# Design review of an antibody Fv against a phage tail protein

Target, a phage tail protein: MSFSINRTVSVLRTTDTGIPLSPESEDISLTFKVSGLTISEAGNMAVVMVSADAGATYQFFENANIADPSVTSLEGAEKYIRTTSKYQ

Starting Fv, each chain numbered sequentially: VH: QVQLQQWGAGLLKPSETLSLTCAVYGVSISNYSWYWIRQPPGKGLEWIGEIRQSGSINYNPSLKSRVTISVDTSKNQFSLKLSSVTAADTAVYYCARAKYLTGGTYTNAFAIWGQGTMVTVSS VL: DIQMTQSPSSLSASVGDRVTITCRASQSIDSDLNWYQQKPGKAPKLLIYAAYYLQSGVPSRFSGSGSGTDFTLTISSLQPEDFATYYCQQYFWGRYTFGQGTKLEIK

Predicted structure:
Amino acid sequence: MSFSINRTVSVLRTTDTGIPLSPESEDISLTFKVSGLTISEAGNMAVVMVSADAGATYQFFENANIADPSVTSLEGAEKYIRTTSKYQ
Amino acid sequence: QVQLQQWGAGLLKPSETLSLTCAVYGVSISNYSWYWIRQPPGKGLEWIGEIRQSGSINYNPSLKSRVTISVDTSKNQFSLKLSSVTAADTAVYYCARAKYLTGGTYTNAFAIWGQGTMVTVSS
Amino acid sequence: DIQMTQSPSSLSASVGDRVTITCRASQSIDSDLNWYQQKPGKAPKLLIYAAYYLQSGVPSRFSGSGSGTDFTLTISSLQPEDFATYYCQQYFWGRYTFGQGTKLEIK
């Protein structure tokens, strides 16, 4: 399963000779999926992957805290993180 | 036991480049995420940058124009360079490692710290 | 960037007291918050990660709570060794900022 959000990001820019320019804000579409879930006394964490190319390639984004102990599946973890501020 | 040991020159003149090294013992540097943090005397903590397990590097935007973090995997070490220093860069500098959970999951907490290196920039 | 504001800046308390230290984020950071203890001349020590979880080896009298913008570190029964400065630190979206610190003194 995956889901997408639009996010305003700060784009760091340089000239082709490496001179820094002022950052710009841009709206981009990010696609997320939960690829793993670890449930333990040390923490319940979802492995969240991110794509900036509509799901064609993914890279690691974060290990997201799952504060709801009833979440025991990848689908449930995805539903959970979609309720948090970061993924809205 | 994972241990971090750091060193570098502790006294600099303005405009010089700060250079610090953190040696990693007990684990391979390539398998973890690493950080540099600083603390001016009597003040709070400021994050400088990170090297993620993926190899990607992320800097504090306020320092990005002057900071370079690099890794030497053959020596199991990572380093910090901060160019064009001023008195405002006087601080204790720390290296640190991310919190590692059972099962290989990581979180963005600074769980293991080096001993700290005091760097003074003369006025 | 997300600013982290701690309250109080300093406090004095007696052994056995329940102590609370608060941290407020300038925007929601979900549960992306850690707590550290630092004693003079030493590196910070991780106490609480992801707002709630106790770091290994940290006494159970320490606990963390909160989500969104308001977070609390609680020491349920203050001990003499808890004299230190306490920092919160957020990591929302790969940016890291610390609160200014709370100095806890034992009466």
């Amino acid at each position: 399963m995956s889901f997408s959000i639009n996010r305003t990001v700060s784009v760091l820019r340089t000239t082709d000779t490496g001179i820094p320019l002022s950052p710009e804000s841009e709206d981009i579409s990010l696609t997320f999926k939960v690829s793993g879930l670890t449930i333990s006394e040390a923490g319940n964490m979802a492995v969240v992957m991110v794509s900036a190319d509509a799901g064609a390639t993914y890279q690691f984004f974060e290990n997201a805290n799952i504060a709801d102990p009833s979440v025991t599946s990848l689908e449930g973890a995805e539903k959970y993180i979609r309720t948090t501020s970061k993924y809205q | 036991q994972v241990q971090l040991q750091q060193w570098g020159a502790g006294l600099l003149k303005p405009s010089e480049t700060l250079s610090l090294t953190c040696a990693v013992y007990g684990v391979s540097i390539s398998n973890y995420s690493w950080y540099w943090i600083r603390q001016p005397p009597g003040k709070g903590l400021e994050w400088i940058g990170e090297i993620r397990q993926s190899g990607s590097i992320n800097y504090n935007p306020s320092l990005k124009s002057r900071v370079t973090i690099s890794v030497d995997t053959s020596k199991n070490q990572f380093s910090l360079k901060l160019s064009s220093v001023t008195a405002a860069d006087t601080a204790v500098y720390y290296c640190a490692r991310a919190k590692y959970l059972t099962g290989g999951t990581y979180t963005n907490a600074f769980a293991i710290w080096g001993q700290g290196t005091m760097v003074t920039v003369s006025s | 960037d997300i600013q982290m504001t701690q309250s109080p800046s300093s406090l004095s308390a007696s052994v056995g007291d329940r102590v609370t230290i608060t941290c407020r984020a300038s925007q929601s950071i979900d549960s992306d918050l850690n707590w550290y203890q630092q004693k003079p001349g030493k590196a910070p020590k991780l106490l609480i990660y992801a707002a709630y979880y106790l770091q290994s080896g940290v006494p159970s009298r320490f606990s963390g709570s909160g989500s969104g913008t308001d977070f609390t570190l609680t020491i349920s029964s203050l001990q003499p060794e808890d004299f230190a400065t306490y920092y919160c630190q957020q990591y929302f979206w790969g940016r890291y900022t610390f609160g200014q610190g709370t100095k806890l003194e034992i009466k």

All structures and outcomes described here are computed predictions, not experimental measurements.

## Light-chain CDR-L1 and CDR-L2

The first mutant, light-chain D30->Q in CDR-L1, is strongly disfavored by the calculation relative to the starting design, which remains the reference. D30 rests against target loop residues T84 and S85, hydrogen-bonding to the S85 side chain and the backbone of S85 and K86. The mutant cannot be placed reliably, so its contacts are unknown, but the longer, neutral glutamine may fit these backbone groups less well than a short carboxylate.

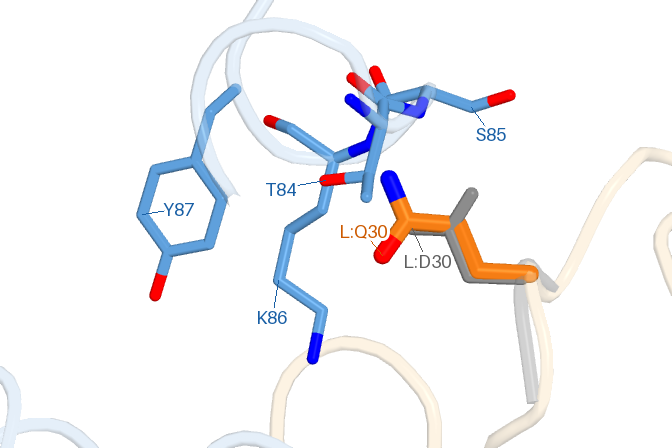
Light-chain D30->Q is overlaid on the reference pose near target T84, S85 and K86, with the old side chain gray, the new one orange and target residues blue. In every panel, a dashed line is a polar contact in that particular model; the text follows the consensus of the predictions, so the two can differ.

Light-chain D32->W/Y53->F also falls far behind in the calculation. In the reference, D32 of CDR-L1 forms a salt bridge with target K86 while lying near the like charge of target E62, and Y53 of CDR-L2 hydrogen-bonds to target N65 and the N44 backbone. No dependable pose emerges. Both mutations remove polar groups and tryptophan adds bulk, so this mutant alone cannot assign the loss.

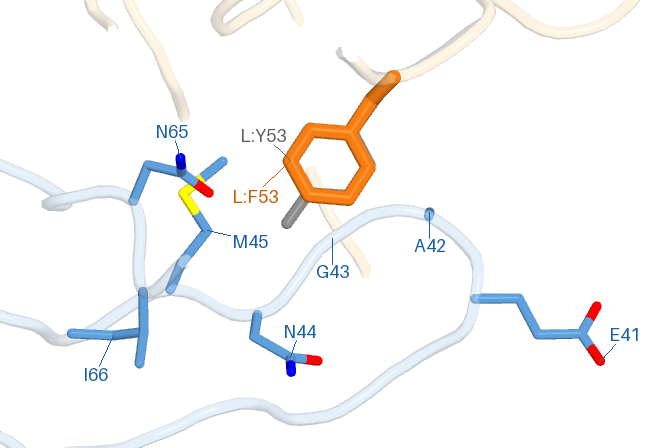
Light-chain Y53->F is superimposed on the reference pose beside target A42, G43, N44 and N65.

Light-chain Y53->F alone is favored and becomes the reference. The ring still lies against target A42 and G43 and now meets M45, but gives up its hydrogen bonds. Nearby, light-chain S31 settles against target N65 and light-chain A50 gains a backbone hydrogen bond to it, while light-chain Y49 loses its bond to the target A42 backbone. The new contacts may outweigh the lost ones. This result also points to D32->W as the likely liability in the previous mutant.

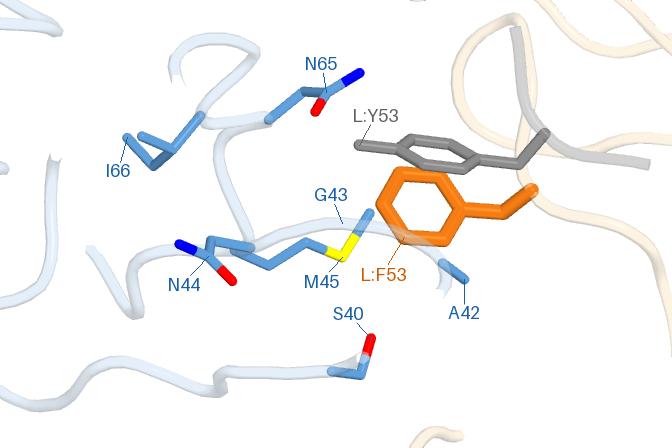
Light-chain Y53->F is shown with target A42, G43, M45 and N65.

The calculation favors light-chain Y52->M/F53->Y, and both mutations are carried forward. Y52 lies against target N65 and hydrogen-bonds to it, whereas M52 only grazes target N65 and A67. The restored Y53 recovers its hydrogen bonds while keeping contact with target M45. Light-chain Y49 regains its bond to target A42, and light-chain A50 takes over from S31 in packing against target N65. The new reference differs from the start only by Y52->M, which suggests that a flexible side chain here lets its neighbors fit better.

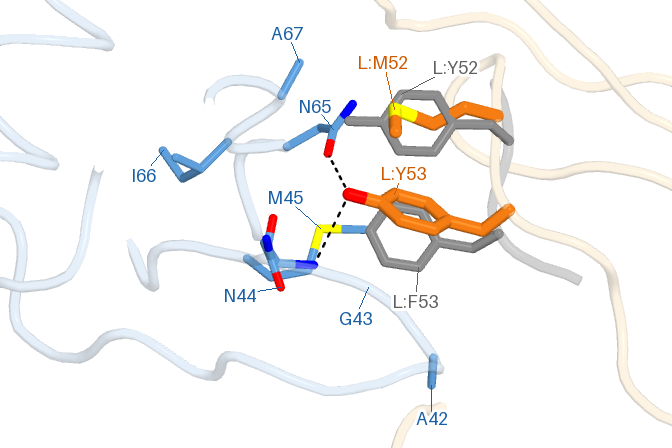
Light-chain Y52->M/F53->Y appears beside target A42 to M45 and N65 to A67.

## The CDR3 loops and neighboring light-chain contacts

Heavy-chain T105->K combined with light-chain D32->E is heavily disfavored, leaving the reference unchanged. T105, in CDR-H3, touches target N63, and D32 pairs with target K86. Both replacements are longer and lysine adds a charge, so either could disturb the fit. Without a trustworthy pose, the cause stays unresolved.

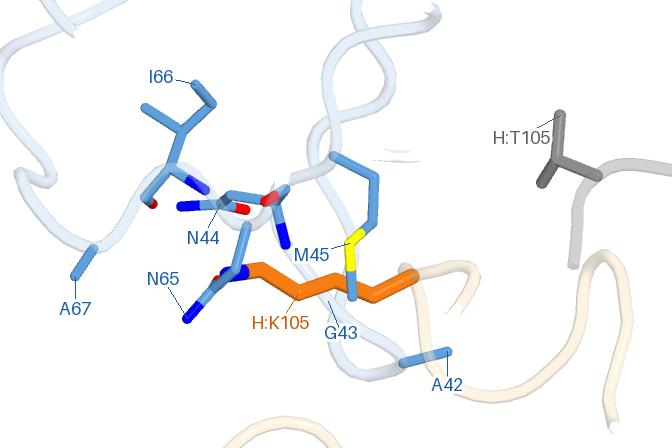
Heavy-chain T105->K is laid onto the reference pose, with target A42 to M45 and N65 to A67 drawn.

For light-chain Y53->T/W93->Q, the calculation is sharply unfavorable. W93, in CDR-L3, lies against target I5, R7, L30, F61 and K86, while Y53 covers target A42, G43, M45 and N65. The mutant has no reliable placement. Trading both rings for smaller polar side chains probably sacrifices buried surface, although their shares cannot be separated.

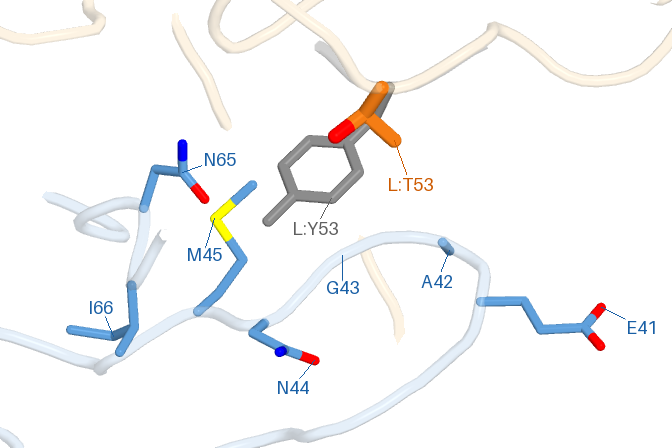
Light-chain Y53->T is overlaid on the reference pose near target A42, G43, M45 and N65.

Light-chain S31->T/G94->F is favored by the calculation and becomes the reference. T31 in CDR-L1 keeps the hydrogen bond that serine makes to target N65. In CDR-L3, G94 has no lasting target contact, whereas F94 reaches the strand residue F61 of the target. This added aromatic contact is a plausible source of the gain, though the two mutations arrive together.

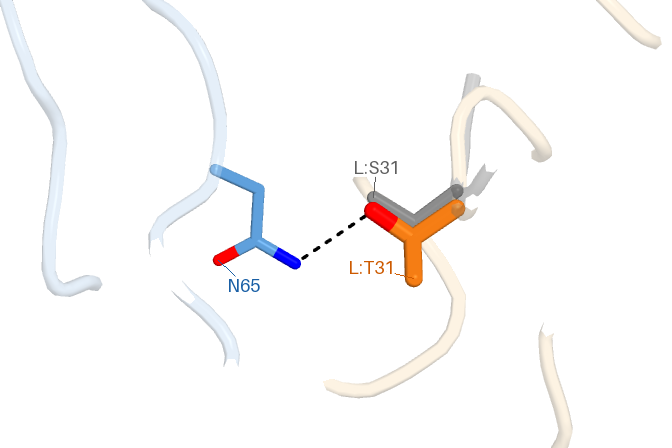
Light-chain S31->T is shown next to target N65.

## Around target S85 and N63

With light-chain D30->P/Y49->M, the design is strongly disfavored and cannot be positioned with confidence. Proline removes the carboxylate that engages target S85 and K86, and it constrains the CDR-L1 backbone. Framework residue Y49 touches target M45 and hydrogen-bonds to the target A42 backbone, a bond that methionine cannot replace. Either loss could contribute.

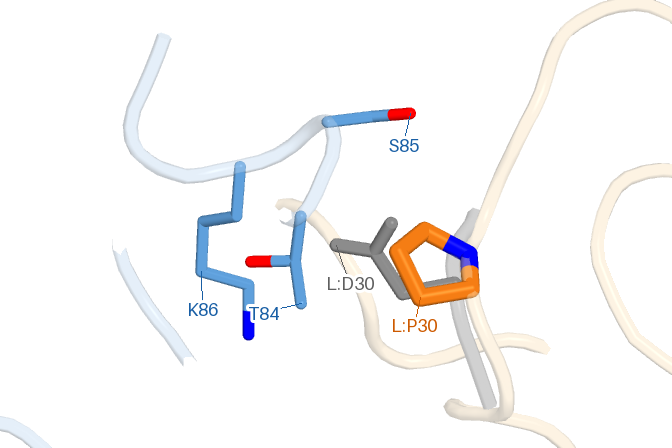
Light-chain D30->P is superimposed on the reference pose beside target T84, S85 and K86.

The calculation disfavors light-chain D30->E, so aspartate stays. Glutamate still touches target T84 and bonds to the side chain and backbone of S85, but loses the K86 backbone bond and the snug fit against S85. Light-chain S28 and F92 also lose their contacts with target S85. Since the charge is unchanged, the extra methylene appears to be what unsettles this patch.

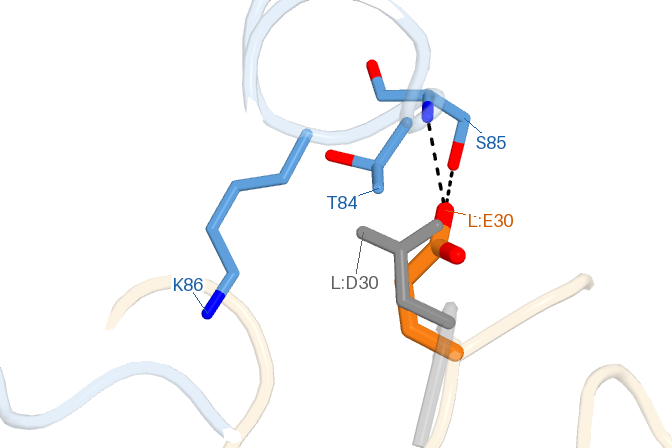
Light-chain D30->E appears with target T84, S85 and K86.

Heavy-chain T105->A is neither favored nor disfavored, and the reference keeps threonine. In this reference T105 only brushes target N63, and alanine does the same. The threonine hydroxyl and methyl groups therefore seem to contribute little.

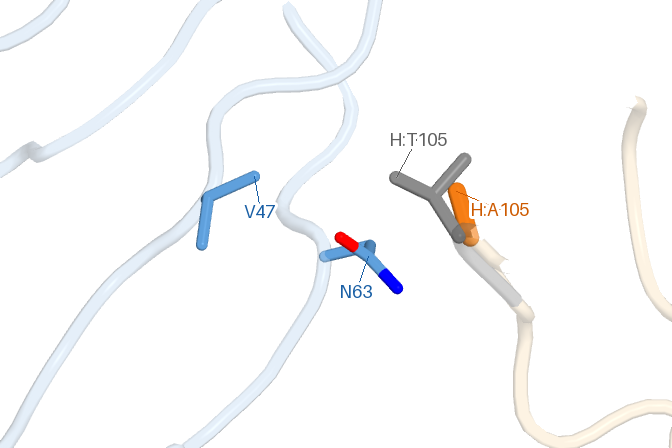
Heavy-chain T105->A is shown near target V47 and N63.

## CDR-L3, CDR-L1 and the light-chain framework

Light-chain Y49->W/W93->Q is disfavored by a wide margin. W49 keeps contact with target M45 but lacks the tyrosine's bond to the target A42 backbone, and light-chain Y53 loses touch with M45. Q93 makes no persistent contact with the target surface that tryptophan covers, and the bond to the target K86 backbone disappears. Both mutants containing W93->Q fare very poorly, which casts suspicion on it, although neither tests it alone.

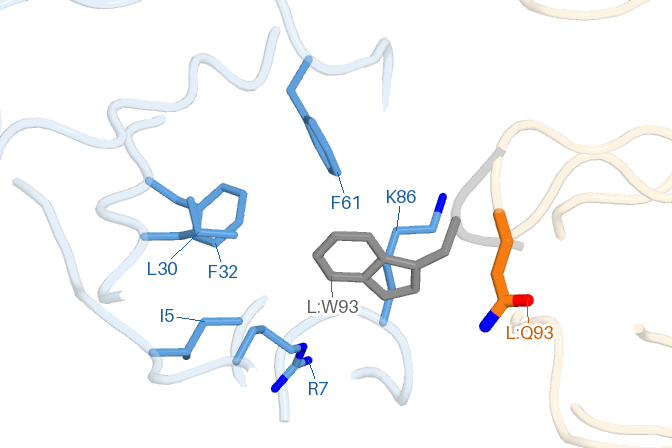
Light-chain W93->Q is drawn among target I5, R7, L30, F61 and K86.

The next mutant, light-chain S28->R/F92->I, is disfavored and is not carried forward. R28 in CDR-L1 hydrogen-bonds to target S85, as serine does. In CDR-L3, F92 lies against both target S85 and K86, whereas I92 reaches only K86. A branched side chain may cover this loop less well than a flat ring, but a cost from arginine's size or charge cannot be excluded.

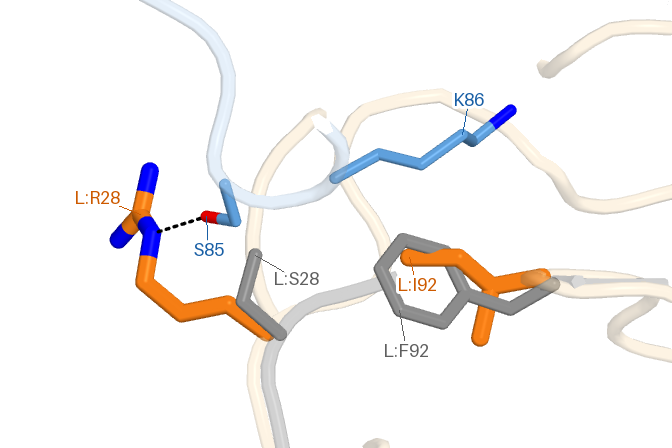
Light-chain S28->R/F92->I appears beside target S85 and K86.

The calculation is essentially indifferent to light-chain T31->S, and T31 stays in the reference. Either residue hydrogen-bonds to target N65, although with serine, light-chain A50 no longer rests against that asparagine. Because this reversion costs little, the earlier gain from light-chain S31->T/G94->F most likely comes from F94.

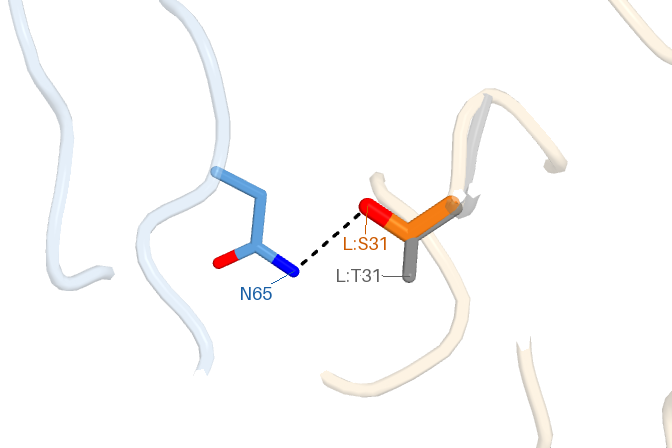
Light-chain T31->S is shown with target N65.

Light-chain D30->N/F94->P comes out strongly disfavored, with no credible pose. Asparagine is close to aspartate in size but lacks its charge, which may weaken the modelled bonds to target S85 and K86. Proline removes the ring that meets target F61 and could reshape CDR-L3. Neither mutation can be singled out.

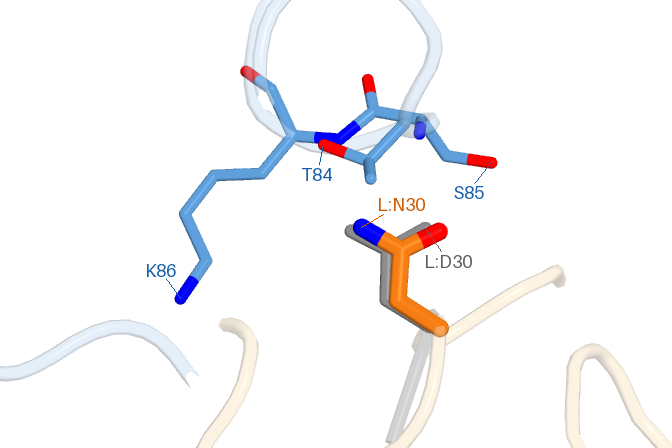
Light-chain D30->N is laid onto the reference pose near target T84, S85 and K86.

The calculation weighs heavily against light-chain D32->E/F92->M. E32 keeps the salt bridge to target K86, now also pressing against it, and remains near target E62. M92 touches target S85 and K86, as phenylalanine does. The visible losses fall on light-chain W93, which parts from target L30 and from its bond to the K86 backbone. Altered packing around K86 may displace the tryptophan, but the contacts only partly explain so large a drop.

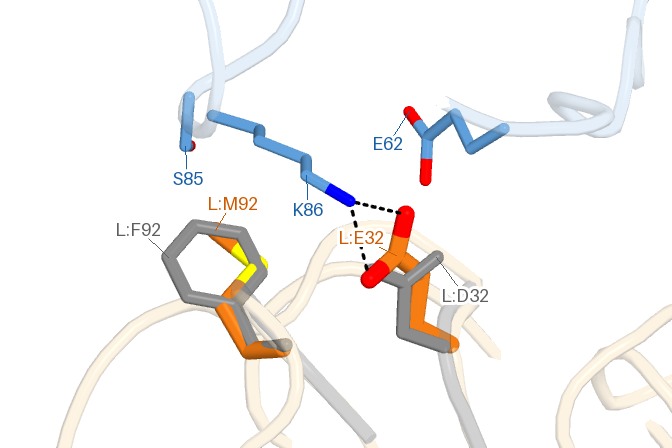
Light-chain D32->E/F92->M is drawn with target E62, S85 and K86.

## Heavy-chain loops and the target strand at F60 and F61

Pairing heavy-chain Y106->G with light-chain W93->F is strongly disfavored. In CDR-H3, G106 preserves the backbone hydrogen bond to target N63 but loses the tyrosine's contact with target F60. F93 still meets target R7, F61 and K86, yet no longer reaches I5 or L30, and it has no indole NH to offer the K86 backbone. Reduced coverage at either site, or the added flexibility of glycine, could account for the result.

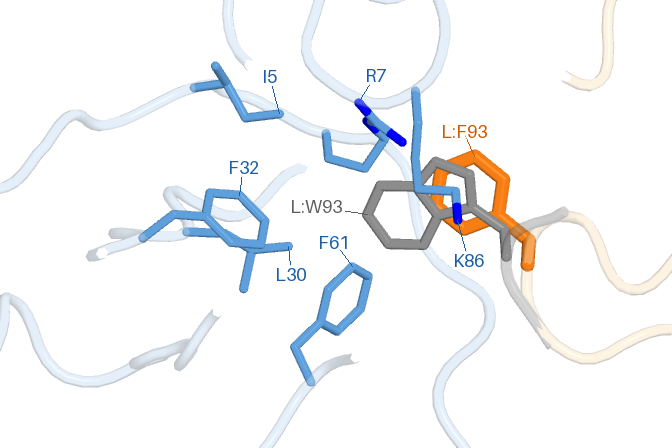
Light-chain W93->F appears among target I5, R7, L30, F61 and K86.

Heavy-chain I29->L leaves the calculated outcome about level and is not adopted. Neither residue at this CDR-H1 position makes sustained contact with the target, consistent with a conservative exchange away from the interface.

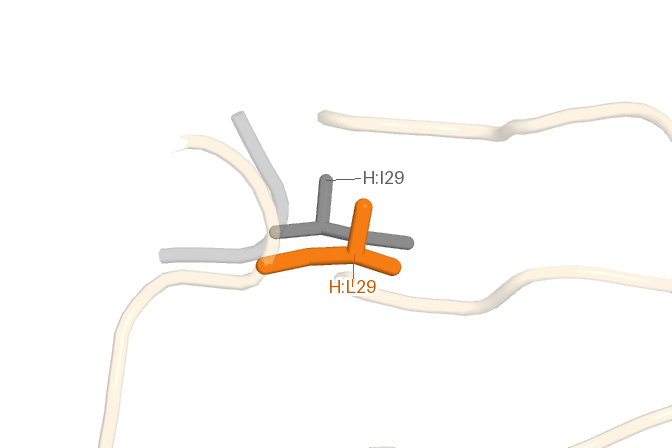
Heavy-chain I29->L is shown with no target residue near enough to draw.

## The whole interface

The best design overall carries light-chain S31->T/Y52->M/G94->F and an unchanged heavy chain. The calculation strongly favors it over the start, and its interface is predicted with confidence.

Final Fv: VH: QVQLQQWGAGLLKPSETLSLTCAVYGVSISNYSWYWIRQPPGKGLEWIGEIRQSGSINYNPSLKSRVTISVDTSKNQFSLKLSSVTAADTAVYYCARAKYLTGGTYTNAFAIWGQGTMVTVSS VL: DIQMTQSPSSLSASVGDRVTITCRASQSIDTDLNWYQQKPGKAPKLLIYAAMYLQSGVPSRFSGSGSGTDFTLTISSLQPEDFATYYCQQYFWFRYTFGQGTKLEIK

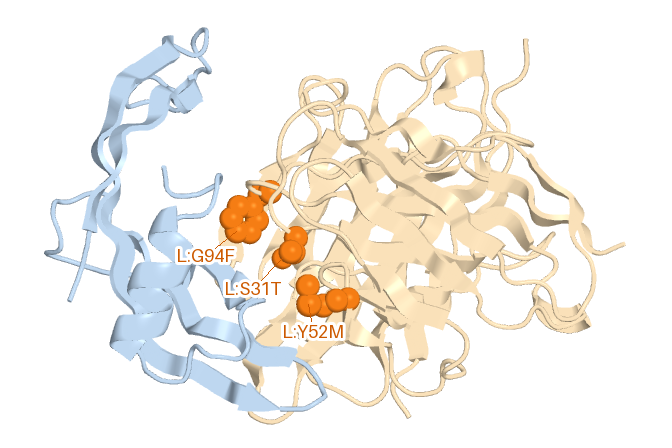
The final complex is shown with the target pale blue, the binder pale orange and the side chains that differ from the start as orange spheres.

The predictions favor an interface carried mainly by the light chain. At the target loop from T84 to K86, they favor a short carboxylate at light-chain position 30, where both glutamine and glutamate are disfavored as single mutations. Light-chain D32 and F92 complete this patch with a salt bridge and an aromatic face, though the case for keeping them rests on double mutants.

Against the largely hydrophobic target surface of I5, L30 and F61, the predictions favor large aromatics, with light-chain W93 spanning the patch and F94 adding contact with F61. Heavy-chain Y106 covers the adjacent target F60. Every mutant that replaces one of these rings is strongly disfavored, though each also carries another mutation.

Around target A42 to M45 and N65, the favored arrangement has light-chain Y49 and Y53 bonding to the target backbone, with methionine in place of tyrosine at light-chain position 52. The Y53 hydroxyl is not essential in every setting, since phenylalanine is favored when Y52 is present. Serine and threonine serve about equally at light-chain position 31, and heavy-chain positions 29 and 105 tolerate the modest changes tried.

Overall, the predictions argue against lengthening or neutralizing light-chain D30 and, less directly, against enlarging light-chain D32, shrinking the CDR3 aromatics or placing proline at light-chain positions 30 and 94.